Target, a haloacid dehalogenase from Paenibacillaceae (the sequence may be one domain of it): MYKAVFLDFYGTLVHDDDVFIEEICKNILTSTSIQTTTKDIGRYWWDSFSKTFYSSYGDNFKTQREIELCSLEDTIAFYKSYENPKVLSEILYDYWKYPQLFEDTNIFLGSISTPKIILSNIDRNDIQSAINHNGLSFENVITSEDVKSYKPRPEMFQKALAEYNLKPIEVLHVGDSLTSDVAGAQNAGIKVAWINRKNKELPQNYSPDYIVNSLNELIPLLRN
Binder, a minibinder, as it starts: MDYDYYRYYAGDDDPPGSGNFDVFKQFLDIDEDDEVIVYFLADDLFAVEDKNGNRVYTYRTWPR

Folding the sequences together gives this model.
């Protein structure tokens, strides 16, 4: 029924970088004189990241690497850590370039004939490396860097619809983020499948069109 | 439940959690003159409470 499927990448087709976020926070914890926890460090960093991220569009657009580095610099400075932010950031950048597939990704991609378009909040060179590394192929890849905007803002969804002459009702978006993917797609009029990789409870304020725990559950919706 | 919370006006510049208000505007009617409470909760939950006590939640994710 759908003419195309829009796919998030990190956290949906490949594992996210949460393990490496925690590793960086542990390094900051061992290098600070401030009494704290990895959870507090992670929250501070997330908050710094988020403030830049949500204002990062149009003339103010910053790439994921720019936002990541400046928010990590802020965090290291706040905790008076002796860590080098550029060195720690390479842990994340290496993972962004060489991420690990979920076990169901290849089966899913091979089981559907529907055109597949990646919509990802990532820098172009990083996801191109990730696609090449994992031997994947897609109809197209659209990144936040390409549109100078991040999901949940509409620009990425609107570009994908316009470039492929698609009406919102003709598309299913698949993603693991309640904000970027579920809210973002629905605000653009696009049906969304929330892939709940981590078995989290759905907050009442979200109403995705589909809820799945694996990509294989989507195959019946997308096969002809 | 261990949590931190912050009480401020939605239009205040740069308070903790303020960058996420655009996402929450579809669920809450928040004007910049409104007092809001932001919660950093266990299990990566994040919530905004409006002046009427209506509260909405999401998970603190790294948006990639």
């Amino acid at each position: 029924m759908y003419k195309a499927v829009f796919l998030d990448f990190y956290g949906t087709l490949v594992h996210d970088d949460d393990v490496f976020i925690e590793e960086i926070c542990k390094n900051i914890l061992t290098s600070t004189s401030i009494q704290t926890t990895t959870k507090d460090i992670g929250r501070y960093w997330w908050d710094s990241f988020s403030k830049t991220f949500y204002s990062s569009y149009g003339d103010n657009f910053k790439t994921q690497r720019e936002i990541e580095l400046c928010s990590l610099e802020d965090t290291i400075a706040f905790y008076k850590s002796y860590e080098n932010p550029k060195v720690l950031s390479e842990i994340l950048y290496d993972y962004w370039k060489y991420p690990q597939l979920f076990e169901d990704t290849n089966i899913f991609l091979g089981s559907i004939s529907t055109p597949k378009i990646i919509l990802s909040n990532i820098d172009r060179n990083d996801i191109q490396s990730a696609i090449n590394h994992n031997g994947l192929s897609f109809e197209n890849v659209i990144t936040s860097e390409d549109v100078k905007s991040y999901k949940p803002r509409p620009e990425m969804f609107q570009k994908a619809l316009a470039e492929y002459n698609l009406k919102p009702i003709e598309v299913l978006h698949v993603g693991d983020s309640l904000t970027s993917d579920v809210a973002g797609a629905q605000n653009a009029g696009i049906k969304v499948a929330w892939i709940n990789r981590k078995n989290k409870e759905l907050p009442q304020n979200y109403s995705p069109d589909y809820i799945v725990n694996s990509l294989n559950e989507l195959i019946p919706l997308l096969r002809n | 439940m261990d949590y931190d919370y912050y009480r401020y006006y939605a239009g205040d510049d740069d308070p903790p959690g303020s960058g996420n208000f655009d996402v929450f505007k579809q669920f809450l009617d928040i004007d910049e003159d409104d007092e809001v409470i932001v919660y950093f909760l266990a299990d990566d939950l994040f919530a905004v409470e409006d002046k009427n006590g209506n509260r909405v939640y999401t998970y603190r994710t790294w948006p990639r």
Every structure and every binding effect described here is computed, and none has been measured.

Mutant 1: R60L

The replacement R60L, in a loop late in the binder, is computed to be unfavorable, by a plain margin. In the baseline, binder R60 lies against the target's W46, and L60 still does. What disappears is elsewhere: the backbone hydrogen bonds from binder D14 and P15 to the target's K51. Leucine is shorter than arginine and uncharged, so it may cover the tryptophan less well, though the contacts do not prove this. The baseline keeps R60.

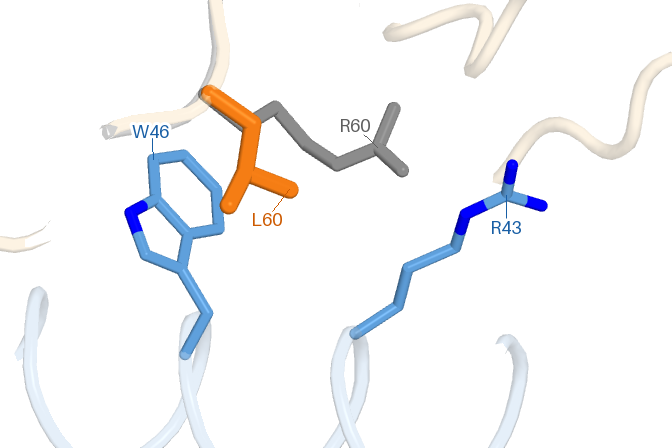
Close-up of R60L beside target residues R43 and W46, with the old side chain in gray, the new one in orange and the target in blue. Each close-up shows one of several predicted models, with close polar atoms joined by dashes; some don't hold up in repeat predictions, and the text doesn't count them.

Mutant 2: F40R

The replacement F40R, on the binder's second strand, ranks far worse. Binder F40 packs against the target's R43 and W46. With arginine there, the model gives no binding arrangement reliable enough to read contacts from. A likely reason is charge: the new arginine would sit close to the target's own R43, where the two positive groups repel. F40 stays.

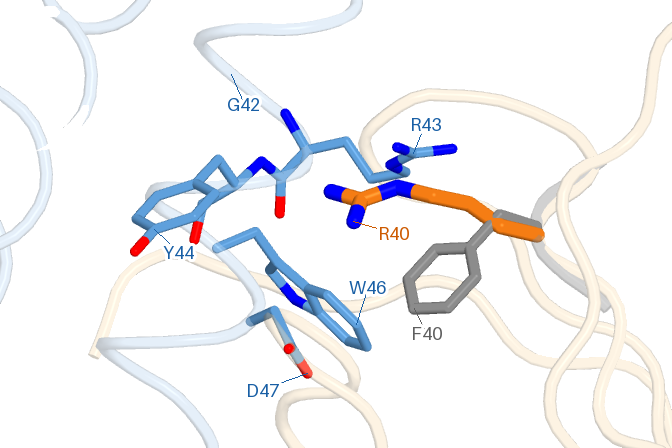
Close-up of F40R, laid onto the earlier design's pose, near target residues G42, R43, Y44, W46 and D47.

Mutant 3: V23E

In the binder's first helix, V23E is strongly disfavored by the calculation. Binder V23 rests on the target's Y54 and T179, a contact suited to a compact, greasy side chain. For the glutamate version, the predicted pose is too uncertain to say what replaces it. The probable problem is polarity, since burying a charged group against Y54 costs it its water without offering an opposite charge in return. The baseline retains V23.

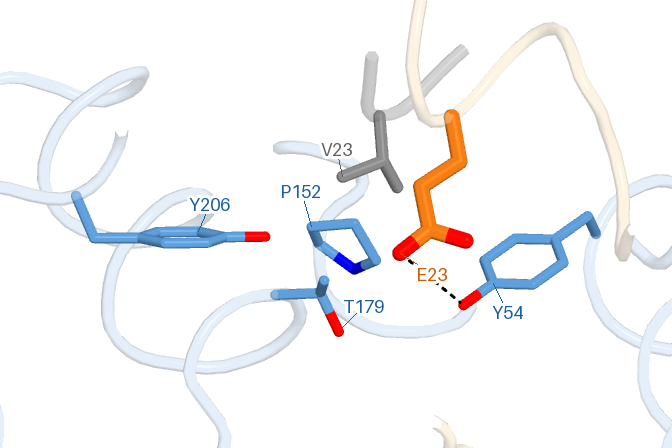
Close-up of V23E with target residues Y54, P152, T179 and Y206.

Mutant 4: D13K

D13K, in the loop before the first helix, is superior by the score, and the gain is plain. Yet neither binder D13 nor K13 holds a steady contact with the target. The one recorded change is a loss, the hydrogen bond between binder N20 and the target's Y54. The contacts therefore do not explain the improvement. K13 is carried forward into the new baseline.

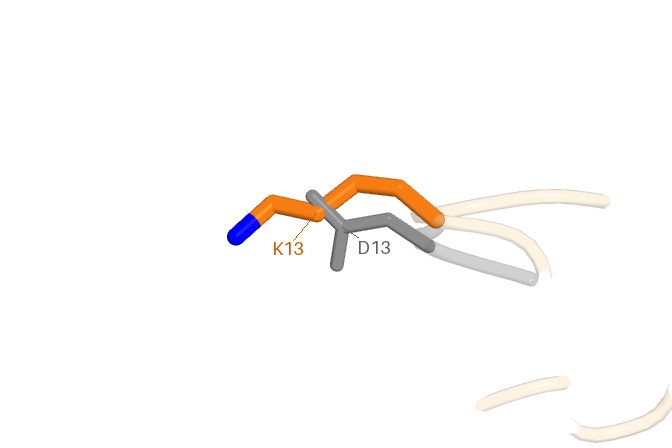
Close-up of D13K, where no target residue lies near enough to be drawn.

Mutant 5: D22S

For D22S, in the first helix, computed binding goes down by a large margin. The site itself offers little explanation, because both aspartate and serine only graze the target's Y54. Farther away, binder D43 gains packing and a salt bridge with the target's K39, and binder D44 gains a salt bridge with K200. Against that, binder D4 no longer packs on R43, P15 loses its backbone hydrogen bond to K51, and F40 no longer packs on W46. Why a serine here should bring these shifts is unclear. D22 remains.

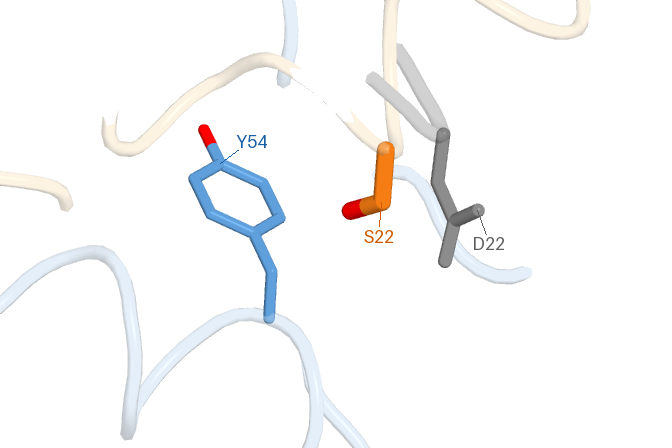
Close-up of D22S beside target residue Y54.

Mutant 6: D14S

D14S, in the same loop as K13, is far inferior by the score. Binder D14 makes a backbone hydrogen bond to the target's K51, while S14 merely brushes that lysine. Binder P15 also loses its backbone hydrogen bond to K51, D4 its packing on R43, and V23 its packing on Y54; a new salt bridge from D44 to K200 does not make up for this. Serine's lack of negative charge beside a lysine is a reasonable explanation. The baseline keeps D14.

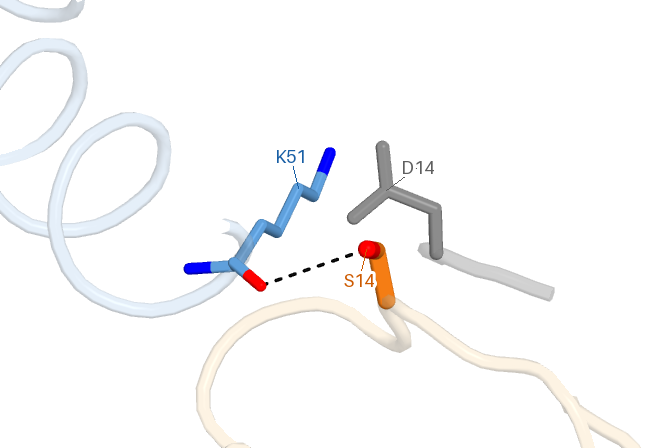
Close-up of D14S at target residue K51, with the old binder laid onto the new pose.

Mutant 7: D4Y

On the binder's first strand, D4Y is computed to be strongly unfavorable. Binder D4 packs on the target's R43 and forms a salt bridge with it. Tyrosine keeps only a hydrogen bond to that arginine, although binder R64 now also packs on the target's I122. The likely cost is the lost charge pairing, which a neutral side chain cannot supply. D4 is retained.

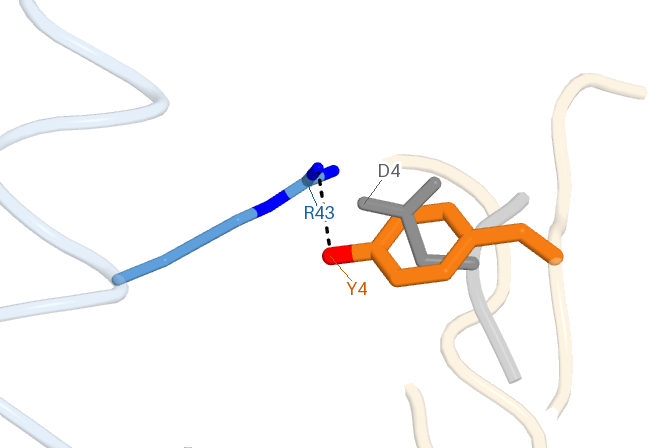
Close-up of D4Y at target residue R43.

Mutant 8: P15K

P15K, next to D14 in the loop, leaves the computed binding about where it was. Both proline and lysine make a backbone hydrogen bond to the target's K51, although D14 loses its own. Since the contact at position 15 comes from the backbone, the identity of the side chain may matter little. With no clear gain, the baseline keeps P15.

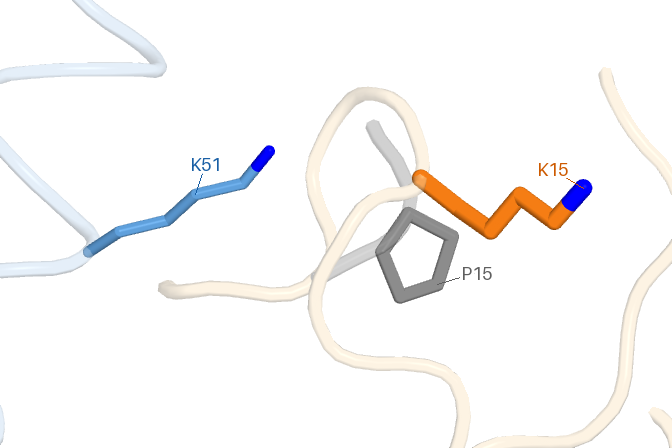
Close-up of P15K beside target residue K51.

Mutant 9: Y6E

The replacement Y6E, on the first strand, ranks far worse. Binder Y6 only skims the target's R43, and E6 has no steady contact at all. An acid near an arginine might look promising, but here binder D4 loses both its packing and its salt bridge with R43, and P15 its backbone hydrogen bond to K51. New contacts, from N20 to Y54 and from D43 to K39, do not offset this. Perhaps the added negative charge disturbs the pairing that D4 already provides. Y6 stays in place.

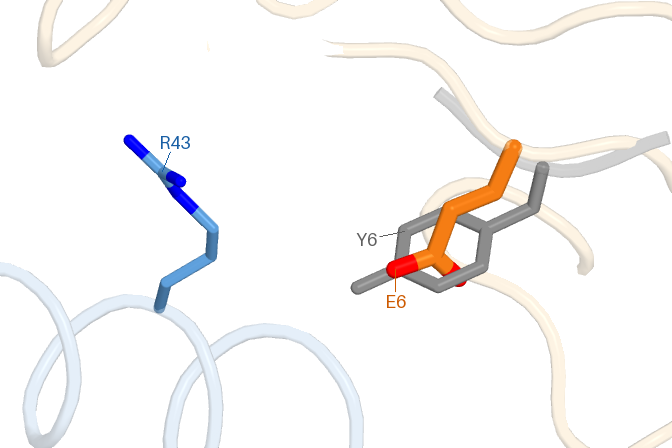
Close-up of Y6E near target residue R43.

Mutant 10: Q26R

Q26R, in the first helix, is disfavored by the calculation, and heavily. This is surprising from the contacts alone: binder Q26 hydrogen-bonds to the target's N187, and R26 keeps that bond and adds packing on the same residue. Binder D44 even gains a salt bridge with K200. Arginine's greater bulk or its charge may be poorly tolerated here, but the contacts do not show it. The baseline holds on to Q26.

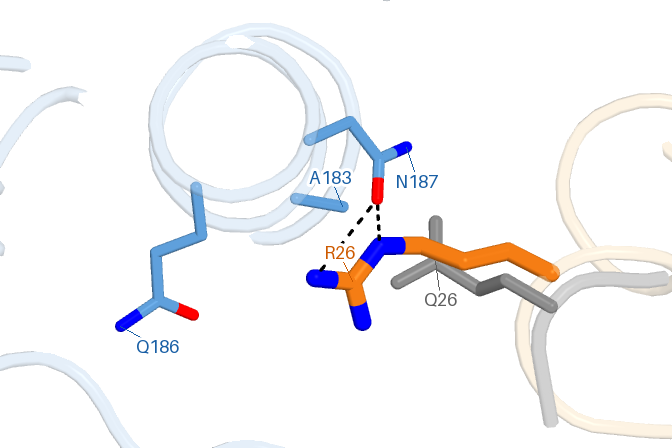
Close-up of Q26R with target residues A183, Q186 and N187.

Mutant 11: Q26I

At the same position, Q26I is also far inferior by the score. Here the model does not settle on a dependable pose, so the new contacts cannot be described. Isoleucine's side chain cannot hydrogen-bond to the target's N187, which probably hurts. Arginine could, and still fared badly, so that bond alone is not enough. Q26 is kept again.

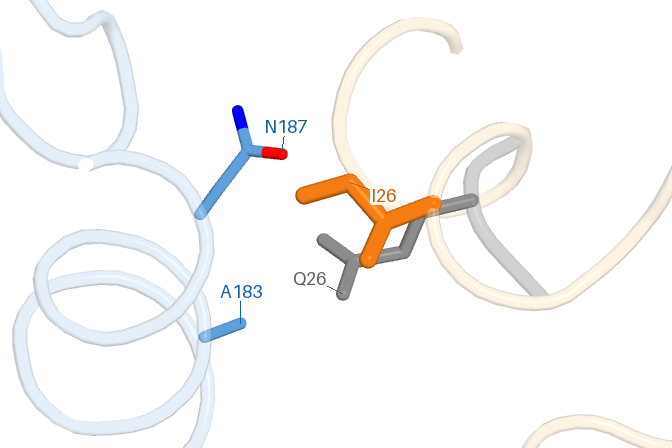
Close-up of Q26I with target residues A183 and N187.

Mutant 12: N20M

N20M, near the start of the first helix, is computed to be favorable, by a plain margin. Binder N20 and its replacement M20 both pack on the target's W46 and Y54, so the partners are unchanged. The likely difference is the quality of the contact: methionine is longer and more hydrophobic, a better match for two aromatic side chains. M20 joins K13 in the baseline.

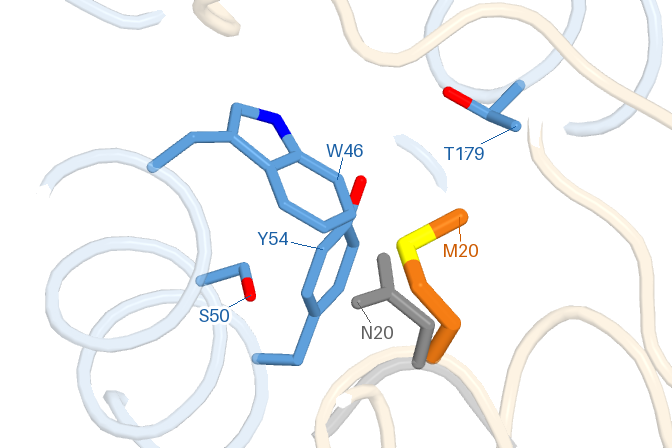
Close-up of N20M among target residues W46, S50, Y54 and T179.

Mutant 13: R60M

Returning to the late loop, R60M makes essentially no difference to the score. Binder M60 packs on the target's W46, just as R60 does. Methionine is long and flexible like arginine, which may be why it substitutes evenly where the shorter leucine did not. The baseline retains R60.

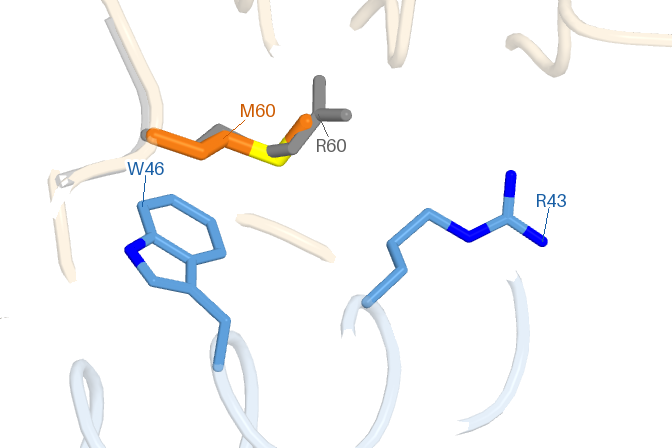
Close-up of R60M beside target residues R43 and W46.

Mutant 14: V56A

V56A, on the binder's fourth strand, ranks better, again by a plain margin. Valine and alanine both pack on the target's N205. A smaller side chain may simply fit more comfortably against this polar residue, though the contact itself looks the same. A56 enters the baseline alongside K13 and M20.

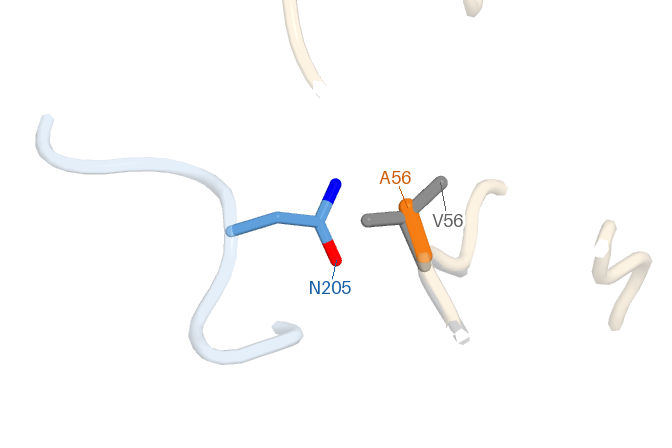
Close-up of V56A at target residue N205.

Mutant 15: S18G

With S18G, at the beginning of the first helix, computed binding goes down sharply. Binder S18 only touches the target's K51 lightly; G18 makes similarly faint contact with S50, K51 and Y54. Meanwhile binder D14 and P15 lose their backbone hydrogen bonds to K51, and V23 its packing on Y54. Glycine, having no side chain, may leave this stretch too flexible to hold its neighbors in place. S18 is kept.

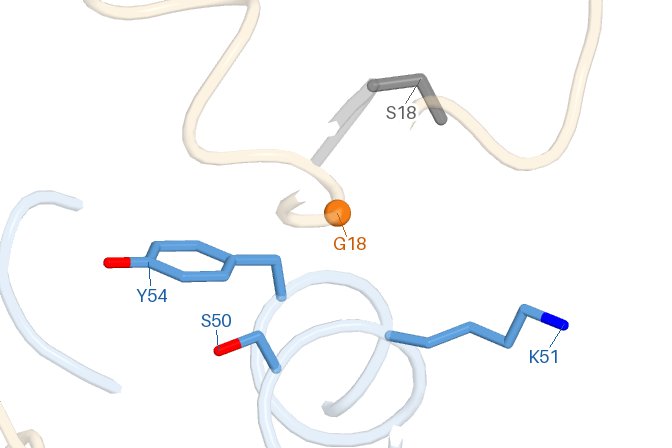
Close-up of S18G with target residues S50, K51 and Y54, the old binder laid onto the new pose.

The best design overall carries D13K + N20M + V56A, and it ranks far better than the starting one: MDYDYYRYYAGDKDPPGSGMFDVFKQFLDIDEDDEVIVYFLADDLFAVEDKNGNRAYTYRTWPR

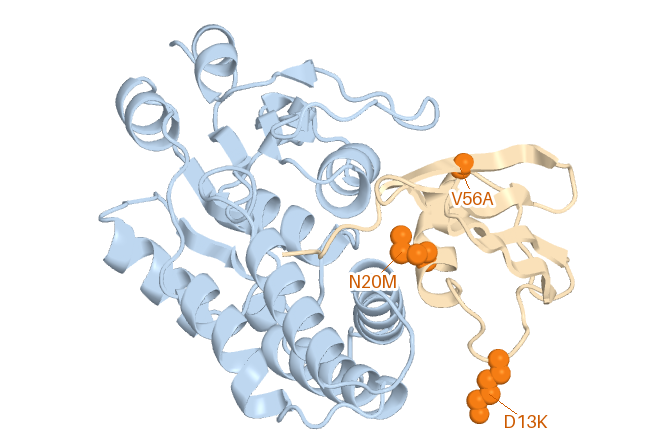
The whole final complex, with the target in pale blue, the binder in pale orange and the side chains that differ from the start as orange spheres.

What this target wants from a binder

The predictions favor a binder that covers the target's W46 and Y54 with hydrophobic side chains. Position 40 suits phenylalanine and position 23 valine, with a charged replacement strongly disfavored at each; position 20 gains from methionine. Position 60 accepts arginine or methionine against W46, but leucine less well.

Around the target's basic R43 and K51, aspartate is favored at positions 4 and 14. More acid is not automatically better, as Y6E shows. Position 15 appears tolerant, at least of lysine.

Toward N187 and N205, glutamine is preferred at 26 over both arginine and isoleucine, and small alanine at 56 over valine. S18 and D22 are best left alone, and lysine suits position 13, though the contacts do not account for D22 or K13. Binder W62, P63, Y57, Y59 and R64 also make much of the modelled interface, but they were never varied, so their importance remains an inference.